A glutamate on an exposed helix is the landmark of this site, with small and hydrophobic residues on one side and charged ones around it. The target is an antibiotic biosynthesis monooxygenase from the Bacteroidota/Chlorobiota group, and the binder is a nanobody. The structures and binding effects here, however believable, are computed and have not been measured.

Target sequence: MGSPLVRIVRLTLRPDAVDAFREIFEKAAPVIRSSPGCISLELWADARFPNIVTTHSRWENAEALEHYRSSPFFRQTWARTKTLFAAPPFAASHVVAG

Starting nanobody: QVQLVESGGGLVQAEGSLRLSCLVSGDTELILFMGWYRQAPGKQREFVARIFWDGSTKYADSVRGRFTISKDNSKKTLYLQMGSLQPEDTAVYYCRLLASGSYWGQGTQVTVSS

Computed backbone of the complex, before any changes:
Amino acid sequence: MGSPLVRIVRLTLRPDAVDAFREIFEKAAPVIRSSPGCISLELWADARFPNIVTTHSRWENAEALEHYRSSPFFRQTWARTKTLFAAPPFAASHVVAG
Amino acid sequence: QVQLVESGGGLVQAEGSLRLSCLVSGDTELILFMGWYRQAPGKQREFVARIFWDGSTKYADSVRGRFTISKDNSKKTLYLQMGSLQPEDTAVYYCRLLASGSYWGQGTQVTVSS
């Protein structure tokens, strides 16, 4: 019984690839949400720049996140998503502190 | 290097049919989708149909039920079967492939006469 983990991933996409990313996310989101230990998943678009997107996900613990990130599904999805980047992604895990 | 070559365009009477082909050459990895877009005179290029890596498809509302996208992996060819054509379908049709890069064909003209 560990503290929930919050995973933030911020992507800067090529401007001509935003619609492709949205479709990748639409297909992937149900699978991610069904992963053992996934509590929630949201996609955020930057309020000014539609090609800057953030996924916010919550996981029961770090082991659940790592199990998902080690899966063949994650590897395939990430490989496809990487082709859309205009800049290196940012990703970090957090615990709730307040 | 990926190259896309469209064919099958031409002049057809309203209510007729055409099949467009797009031959893909070169090495392709991690294809996310292939698709068809069109541009009518004086208008912006618009989405027509898309087929994804998992075989699922999407269509613009204006063509749903009349057009069918498909691919033949052994022939490296993307198809667009266009039925019940109307003059409003007149446009240059472009093939697109999205993978590590975004690739476009040169376009093929479809003209639907009344």

Numbering runs sequentially along each chain, not by an antibody scheme. All mutations are in the binder, and each trial builds on the current lead, the best design so far.

## Trial 1

How would you characterise binding after p.Leu32Ile and p.Ser100Lys?

Prediction: Improved, and both carry forward. In CDR1, Ile32 packs against target Ile24 and Arg80 as leucine did. In CDR3, Lys100 gains a backbone hydrogen bond to target Arg14 and rests on Thr83, perhaps outweighing the lost contacts of binder Leu98 with Leu84 and binder Ala99 with Thr83.

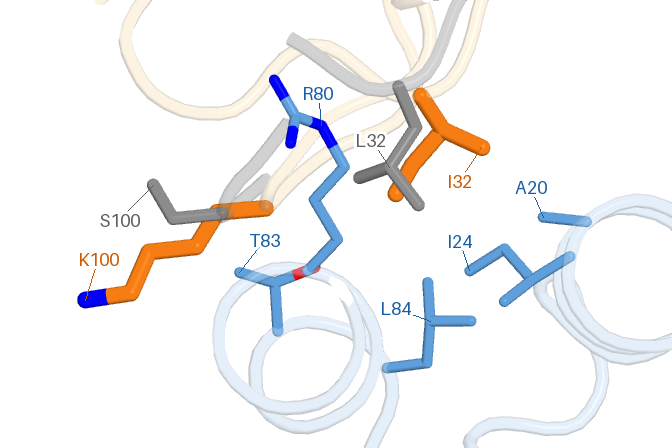
Mutations p.Leu32Ile and p.Ser100Lys near target Ile24, Arg80 and Thr83, with old side chains gray, new ones orange and target residues blue. These views use one predicted model apiece and draw its polar contacts as dashes; the text goes by what most predictions agree on, which may be fewer bonds.

## Trial 2

Will the target be held less tightly after p.Lys58Gly?

Prediction: Yes, far less tightly, with no reliable pose. Lys58 in CDR2 forms salt bridges with target Glu23 and Glu26. Glycine offers neither charge nor reach, so losing these bridges is the likely cause.

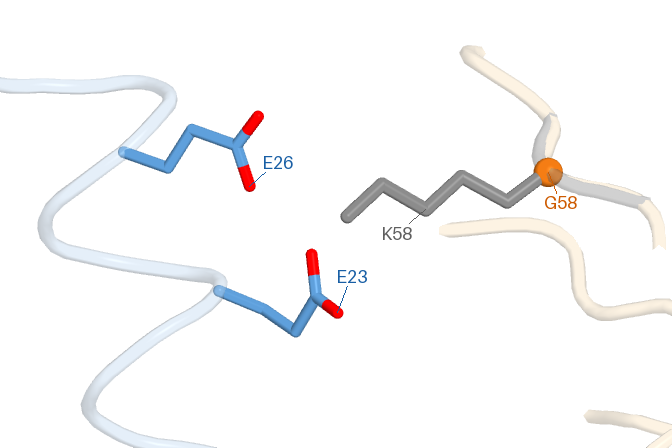
Mutation p.Lys58Gly with target Glu23 and Glu26.

## Trial 3

Were the binder to carry p.Asp54Tyr and p.Ala99Tyr, how would it fare?

Prediction: Far worse than the current lead, without a dependable pose. Asp54 in CDR2 only grazes target Lys27, and Ala99 brushes target Arg14, Thr83 and Leu84. Two bulky rings may not fit, and one also replaces a negative charge near the lysine.

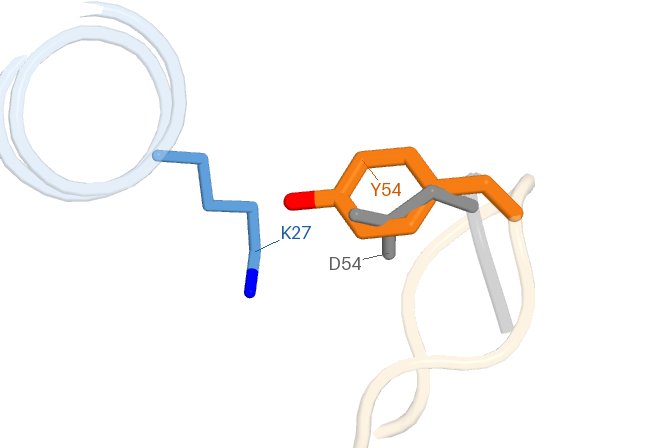
Mutation p.Asp54Tyr beside target Lys27.

## Trial 4

With p.Arg50Asn and p.Phe52Asp, would the complex be more or less stable?

Prediction: Less stable, and the pose is uncertain. In CDR2, Arg50 pairs with target Glu23, while Phe52 lies against Glu23 and Lys27. Removing a positive charge and adding a negative one probably suits that glutamate poorly.

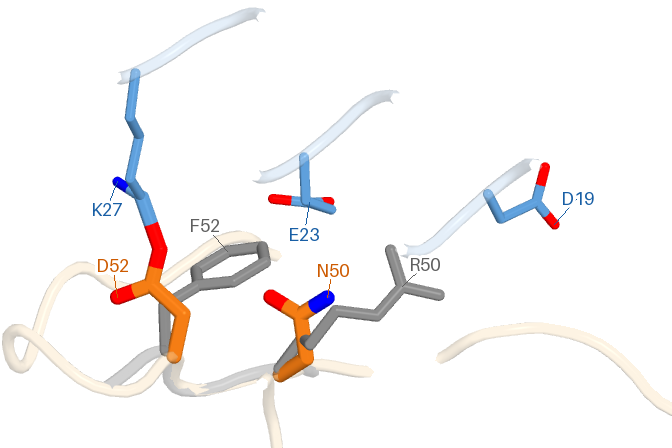
Mutations p.Arg50Asn and p.Phe52Asp with target Asp19, Glu23 and Lys27.

## Trial 5

I'm curious: do p.Leu30His and p.Phe52His give a firmer hold?

Prediction: No, a far weaker one, with no clear placement. Leu30 in CDR1 rests on target Thr83, and Phe52 covers target Glu23 and Lys27. More polar histidines may pack less well on the carbon portions of those side chains.

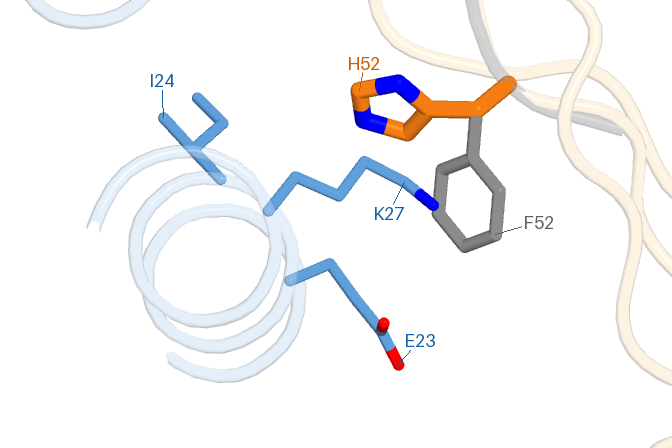
Mutation p.Phe52His with target Glu23, Ile24 and Lys27.

## Trial 6

What do p.Phe33Asp and p.Phe52Leu do to binding?

Prediction: They greatly impair it, and no trustworthy pose emerges. Phe33 in CDR1 covers target Ala20, and Phe52 lies on target Glu23 and Lys27. Both rings disappear, and the new aspartate may be repelled by the acidic helix.

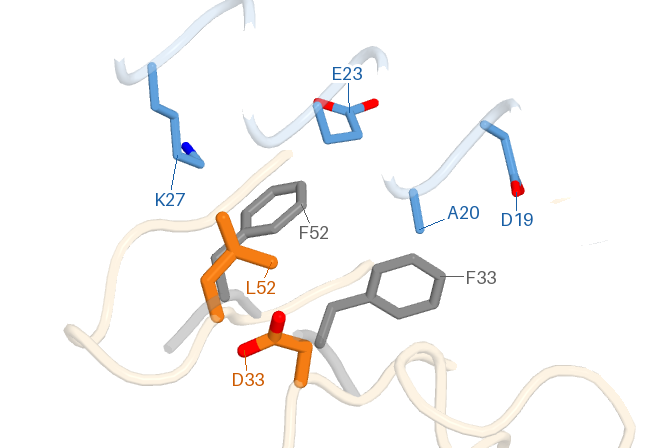
Mutations p.Phe33Asp and p.Phe52Leu with target Asp19, Ala20, Glu23 and Lys27.

## Trial 7

Does the grip loosen after p.Asp54Val and p.Leu98Ile?

Prediction: Yes, greatly, leaving the pose unresolved. Asp54 sits at the fringe of target Lys27, and Leu98 in CDR3 packs on target Ala20. One mutation removes a charge and the other shifts a branch point, but this trial cannot separate them.

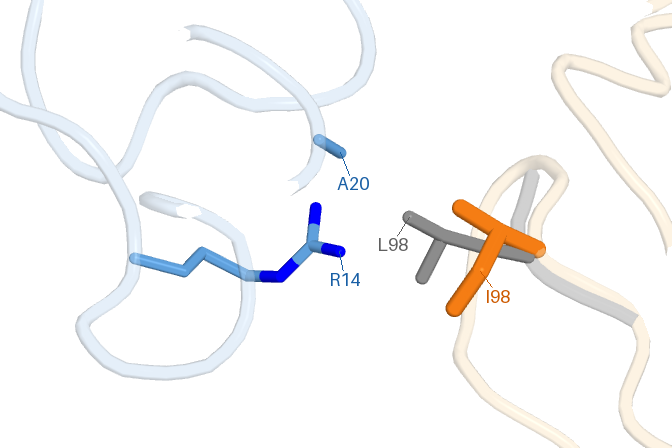
Mutation p.Leu98Ile with target Arg14 and Ala20.

## Trial 8

How would a binder with p.Arg50Ser and p.Ser102Asp compare with the current lead?

Prediction: Likely worse, and it docks differently. Ser50 has no stable contact to replace the arginine's bridge to target Glu23. Position 102 in CDR3, previously skimming target Asp16, now hydrogen-bonds to target Ser34. The lost bridge or repulsion between aspartates could explain the move.

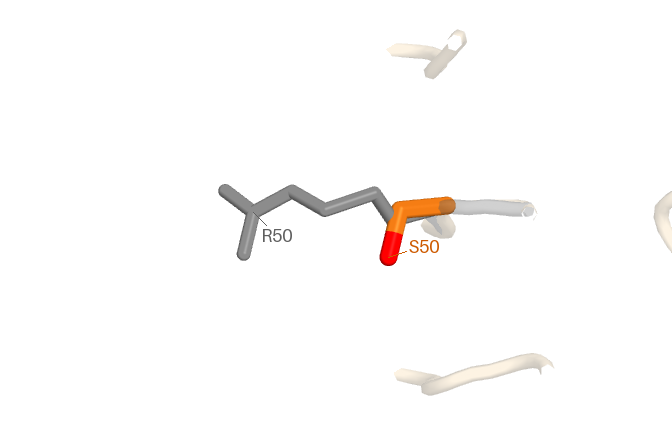
Mutation p.Arg50Ser, with the old binder laid onto the new pose and no target residue near enough to draw.

## Trial 9

If p.Phe52His and p.Arg96Leu went in, would the complex gain or lose stability?

Prediction: It loses stability, and its arrangement is in doubt. Arg96 in CDR3 forms a salt bridge with target Asp19, which leucine cannot do. The phenylalanine against target Glu23 and Lys27 goes too, so either change may be responsible.

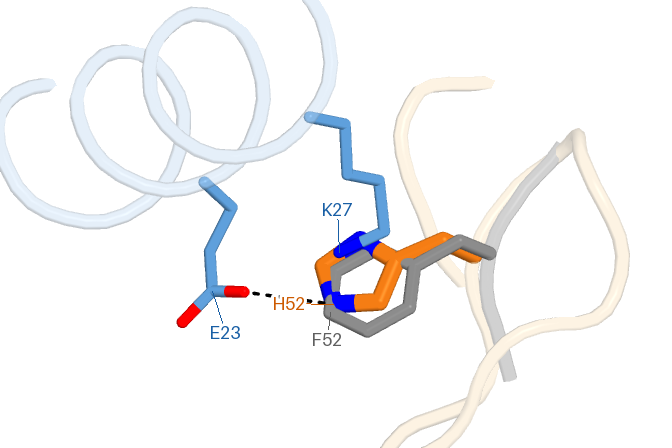
Mutation p.Phe52His with target Glu23 and Lys27.

## Trial 10

Could you tell me whether p.Phe52His and p.Lys58Asn leave the target bound more firmly?

Prediction: No, far less firmly, with no convincing pose. Both original residues touch target Glu23, and neutral asparagine cannot reproduce the lysine's bridges to Glu23 and Glu26, echoing trial 2.

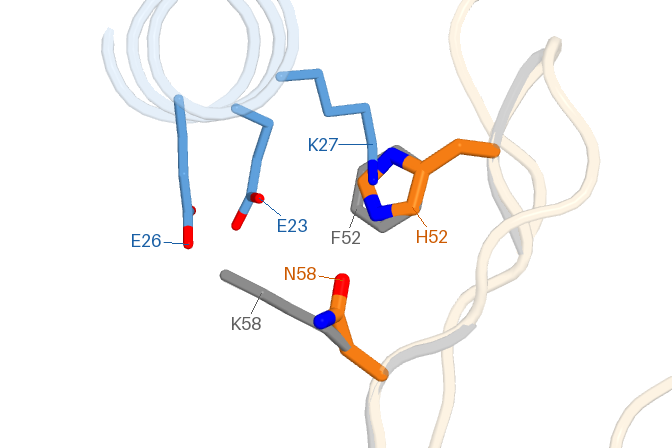
Mutations p.Phe52His and p.Lys58Asn with target Glu23, Glu26 and Lys27.

## Trial 11

How does binding respond to p.Leu98Ile alone?

Prediction: It improves greatly, making this the current lead. Ile98 still packs on target Ala20, while binder Ser102 gains hydrogen bonds to target Arg14 and Asp16. Branching nearer the backbone may settle CDR3 against that target loop. This points to p.Asp54Val as the problem in trial 7.

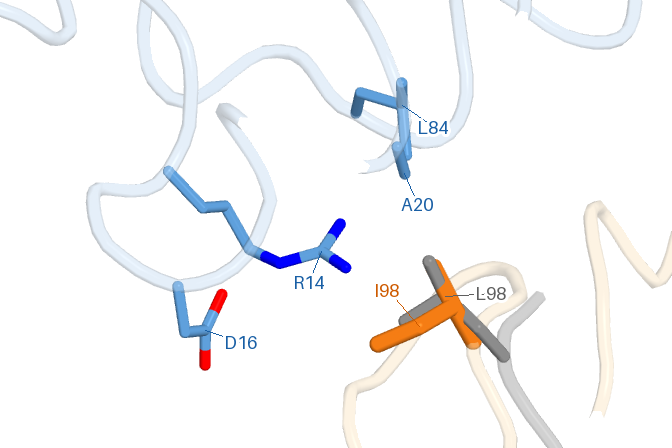
Mutation p.Leu98Ile with target Arg14, Asp16, Ala20 and Leu84.

## Trial 12

Will binding be less tight after p.Leu30Val and p.Asp54Glu?

Prediction: Yes, less tight. Val30 keeps the contact with target Thr83 and adds Arg80. Glu54 preserves the salt bridge to target Lys27 that Asp54 makes in the current lead. The contacts do not explain the decline.

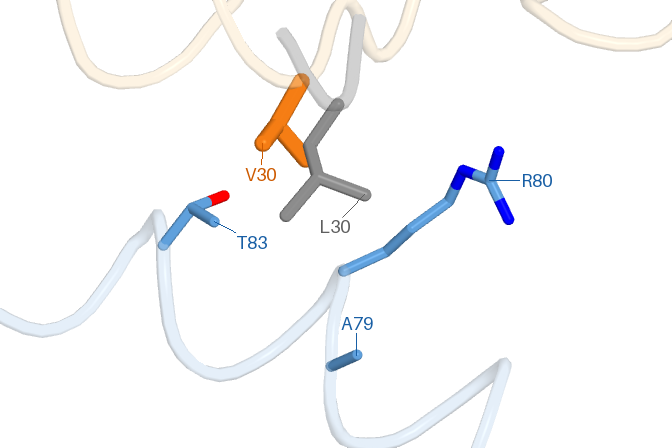
Mutation p.Leu30Val with target Ala79, Arg80 and Thr83.

## Trial 13

Were p.Phe33Ile and p.Gly101Ser introduced, how would the binder fare?

Prediction: Likely far worse. Ile33 reaches target Ala20 but loses the ring's contact with Glu23, and binder Arg96 loses its bridge to target Asp19. Ser101, like glycine, scarcely meets target Arg14. Reduced packing is a plausible cause, though serine could also strain CDR3.

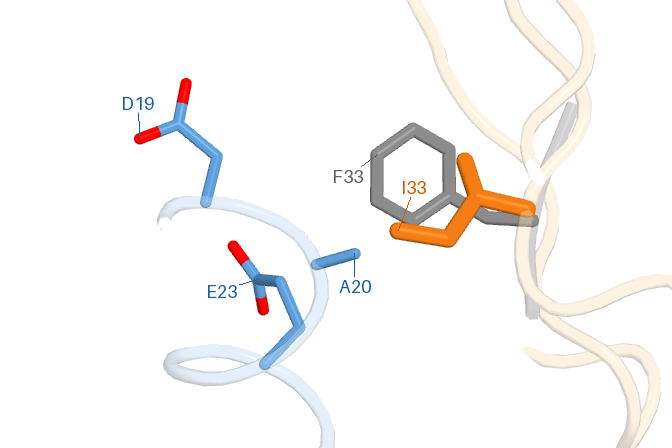
Mutation p.Phe33Ile with target Asp19, Ala20 and Glu23.

## Trial 14

Would p.Asp54Leu make the complex more or less stable?

Prediction: Far less stable, with no settled pose. Leucine cannot replace the salt bridge from Asp54 to target Lys27. Together with the tyrosine and valine trials, this suggests that the position needs its negative charge.

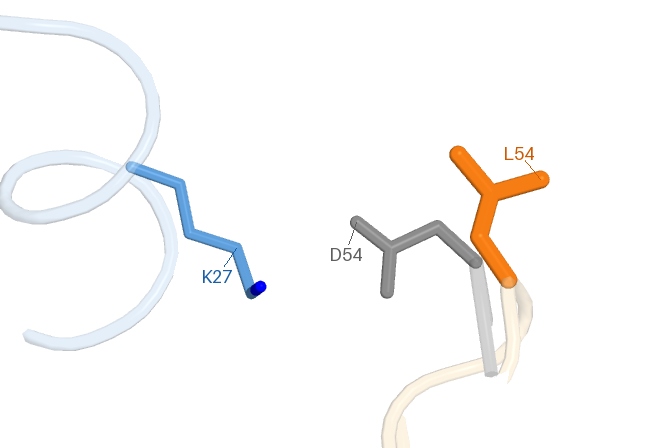
Mutation p.Asp54Leu beside target Lys27.

## Trial 15

I wonder, does p.Ser102Asn hold the target more firmly?

Prediction: Yes, more firmly, and it is kept. Asn102 still packs on target Asp16 but gives up serine's hydrogen bonds to Arg14 and Asp16. Meanwhile, binder Ile31 gains a backbone hydrogen bond to target Arg80, and binder Ile98 reaches target Ala17. The benefit may therefore be indirect.

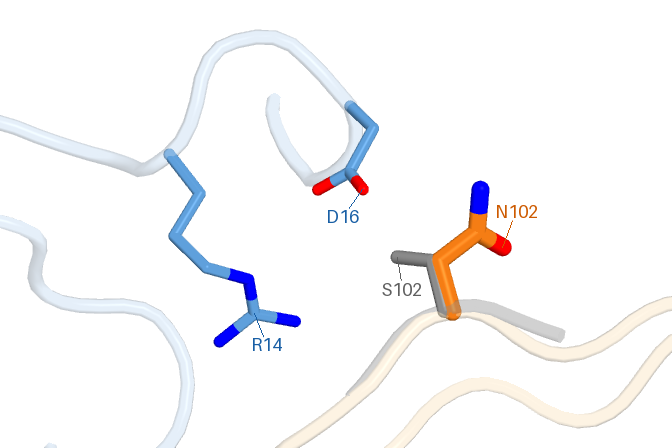
Mutation p.Ser102Asn with target Arg14 and Asp16.

## Trial 16

How would you describe binding with p.Phe52Arg and p.Arg96Asn?

Prediction: Greatly impaired, with no credible pose. Arg96 bridges to target Asp19 and hydrogen-bonds to the Asp16 backbone, and asparagine is shorter and uncharged. At position 52, arginine replaces the ring on target Glu23 and Lys27 and may repel the lysine.

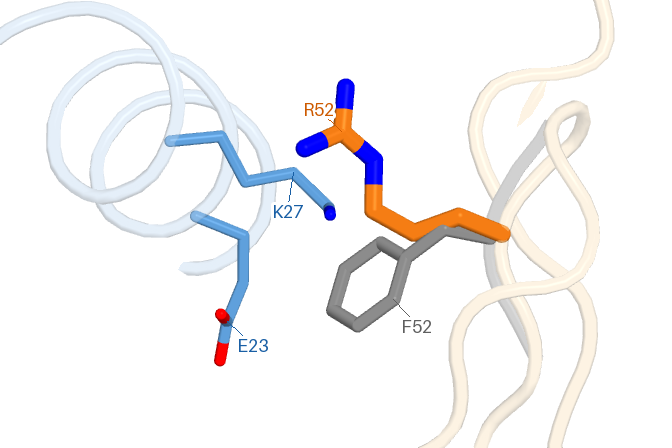
Mutation p.Phe52Arg with target Glu23 and Lys27.

## Trial 17

Is the target held less tightly after p.Ile32Val and p.Arg96Phe?

Prediction: Yes, far less tightly. Val32 keeps target Ile24 but loses Ala20 and Arg80, and Phe96 makes no lasting contact in place of arginine's. Binder Phe33, Ile98 and Asn102 also lose contacts, suggesting that the interface loosens broadly.

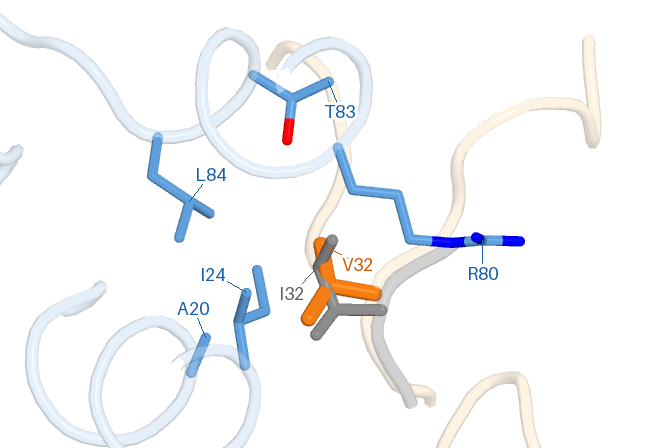
Mutation p.Ile32Val with target Ala20, Ile24 and Arg80.

## Trial 18

How would a binder carrying p.Ile31Phe and p.Ala99Gly fare against the current lead?

Prediction: Likely better, and both are retained. Position 31 keeps its backbone hydrogen bond to target Arg80, as does position 99 to target Arg14. Binder Leu30 gains packing on target Ala79, and binder Lys100 on target Thr83. The loops may seat better, but neither mutation can be credited alone.

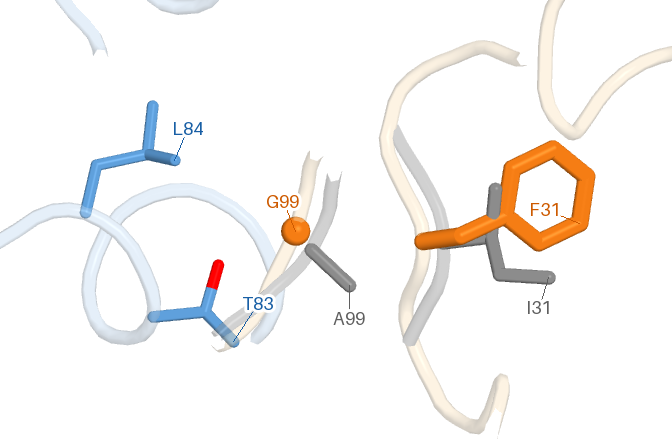
Mutations p.Ile31Phe and p.Ala99Gly with target Thr83 and Leu84.

## Trial 19

If p.Ile32Val and p.Arg96Leu went in, would the complex be more or less stable?

Prediction: Less stable. Val32 keeps isoleucine's contacts and adds target Leu84, and binder Asn102 gains hydrogen bonds to target Arg14 and Asp16. However, Leu96 loses arginine's links to target Asp16 and Asp19, and binder Ile98 leaves target Ala17 and Ala20. These losses apparently outweigh the gains.

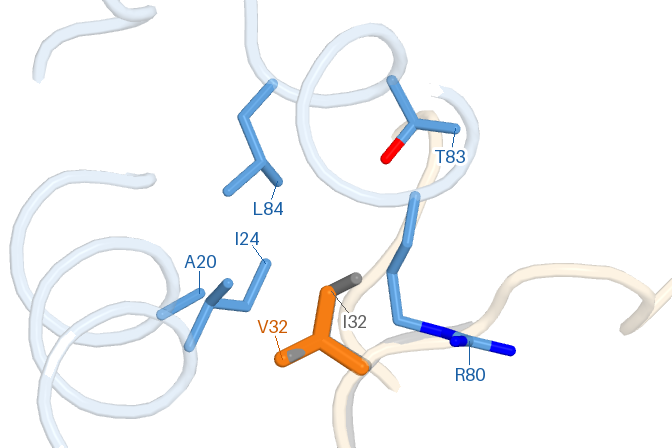
Mutation p.Ile32Val with target Ile24, Arg80 and Leu84.

## What does this target want?

The best design comes from trial 18 and carries p.Ile31Phe, p.Leu32Ile, p.Leu98Ile, p.Ala99Gly, p.Ser100Lys and p.Ser102Asn. It has a confidently modelled interface and is predicted to bind far better than the start.

Final nanobody: QVQLVESGGGLVQAEGSLRLSCLVSGDTELFIFMGWYRQAPGKQREFVARIFWDGSTKYADSVRGRFTISKDNSKKTLYLQMGSLQPEDTAVYYCRLIGKGNYWGQGTQVTVSS

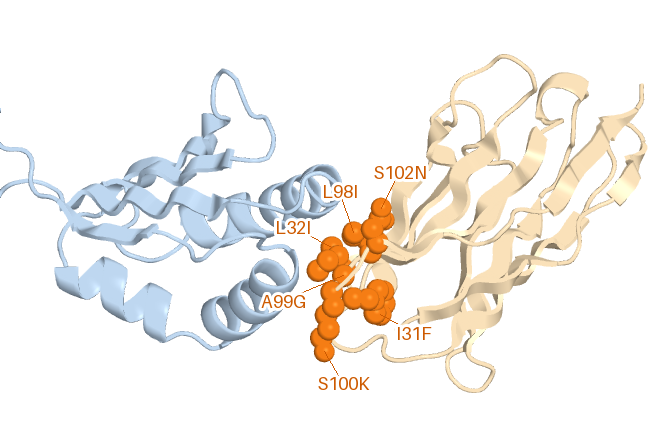
The final complex, with the target pale blue, the binder pale orange and side chains that differ from the start as orange spheres.

The predictions favor complementary charges along the target's helix: binder Arg50 and Lys58 for Glu23, Lys58 also for Glu26, Arg96 for Asp19, and Asp54 for Lys27. The evidence is cleanest for positions 54 and 58, which were each mutated alone.

They also favor a hydrophobic core to the interface. Binder Phe33, Phe52 and Trp53 lay rings across target Ala20, Glu23, Ile24 and Lys27, while binder Leu30 and Ile32 pack against the helix bearing Arg80. In CDR3, isoleucine is preferred to leucine at 98, over target Ala17 and Ala20, and asparagine to serine at 102, beside target Asp16. Backbone hydrogen bonds from binder positions 31, 99 and 100 secure target Arg80 and Arg14.

The predictions argue against removing the paired charges, putting hydrophobic residues at 54, or replacing Phe33 or Phe52, although those rings were only ever changed alongside another mutation.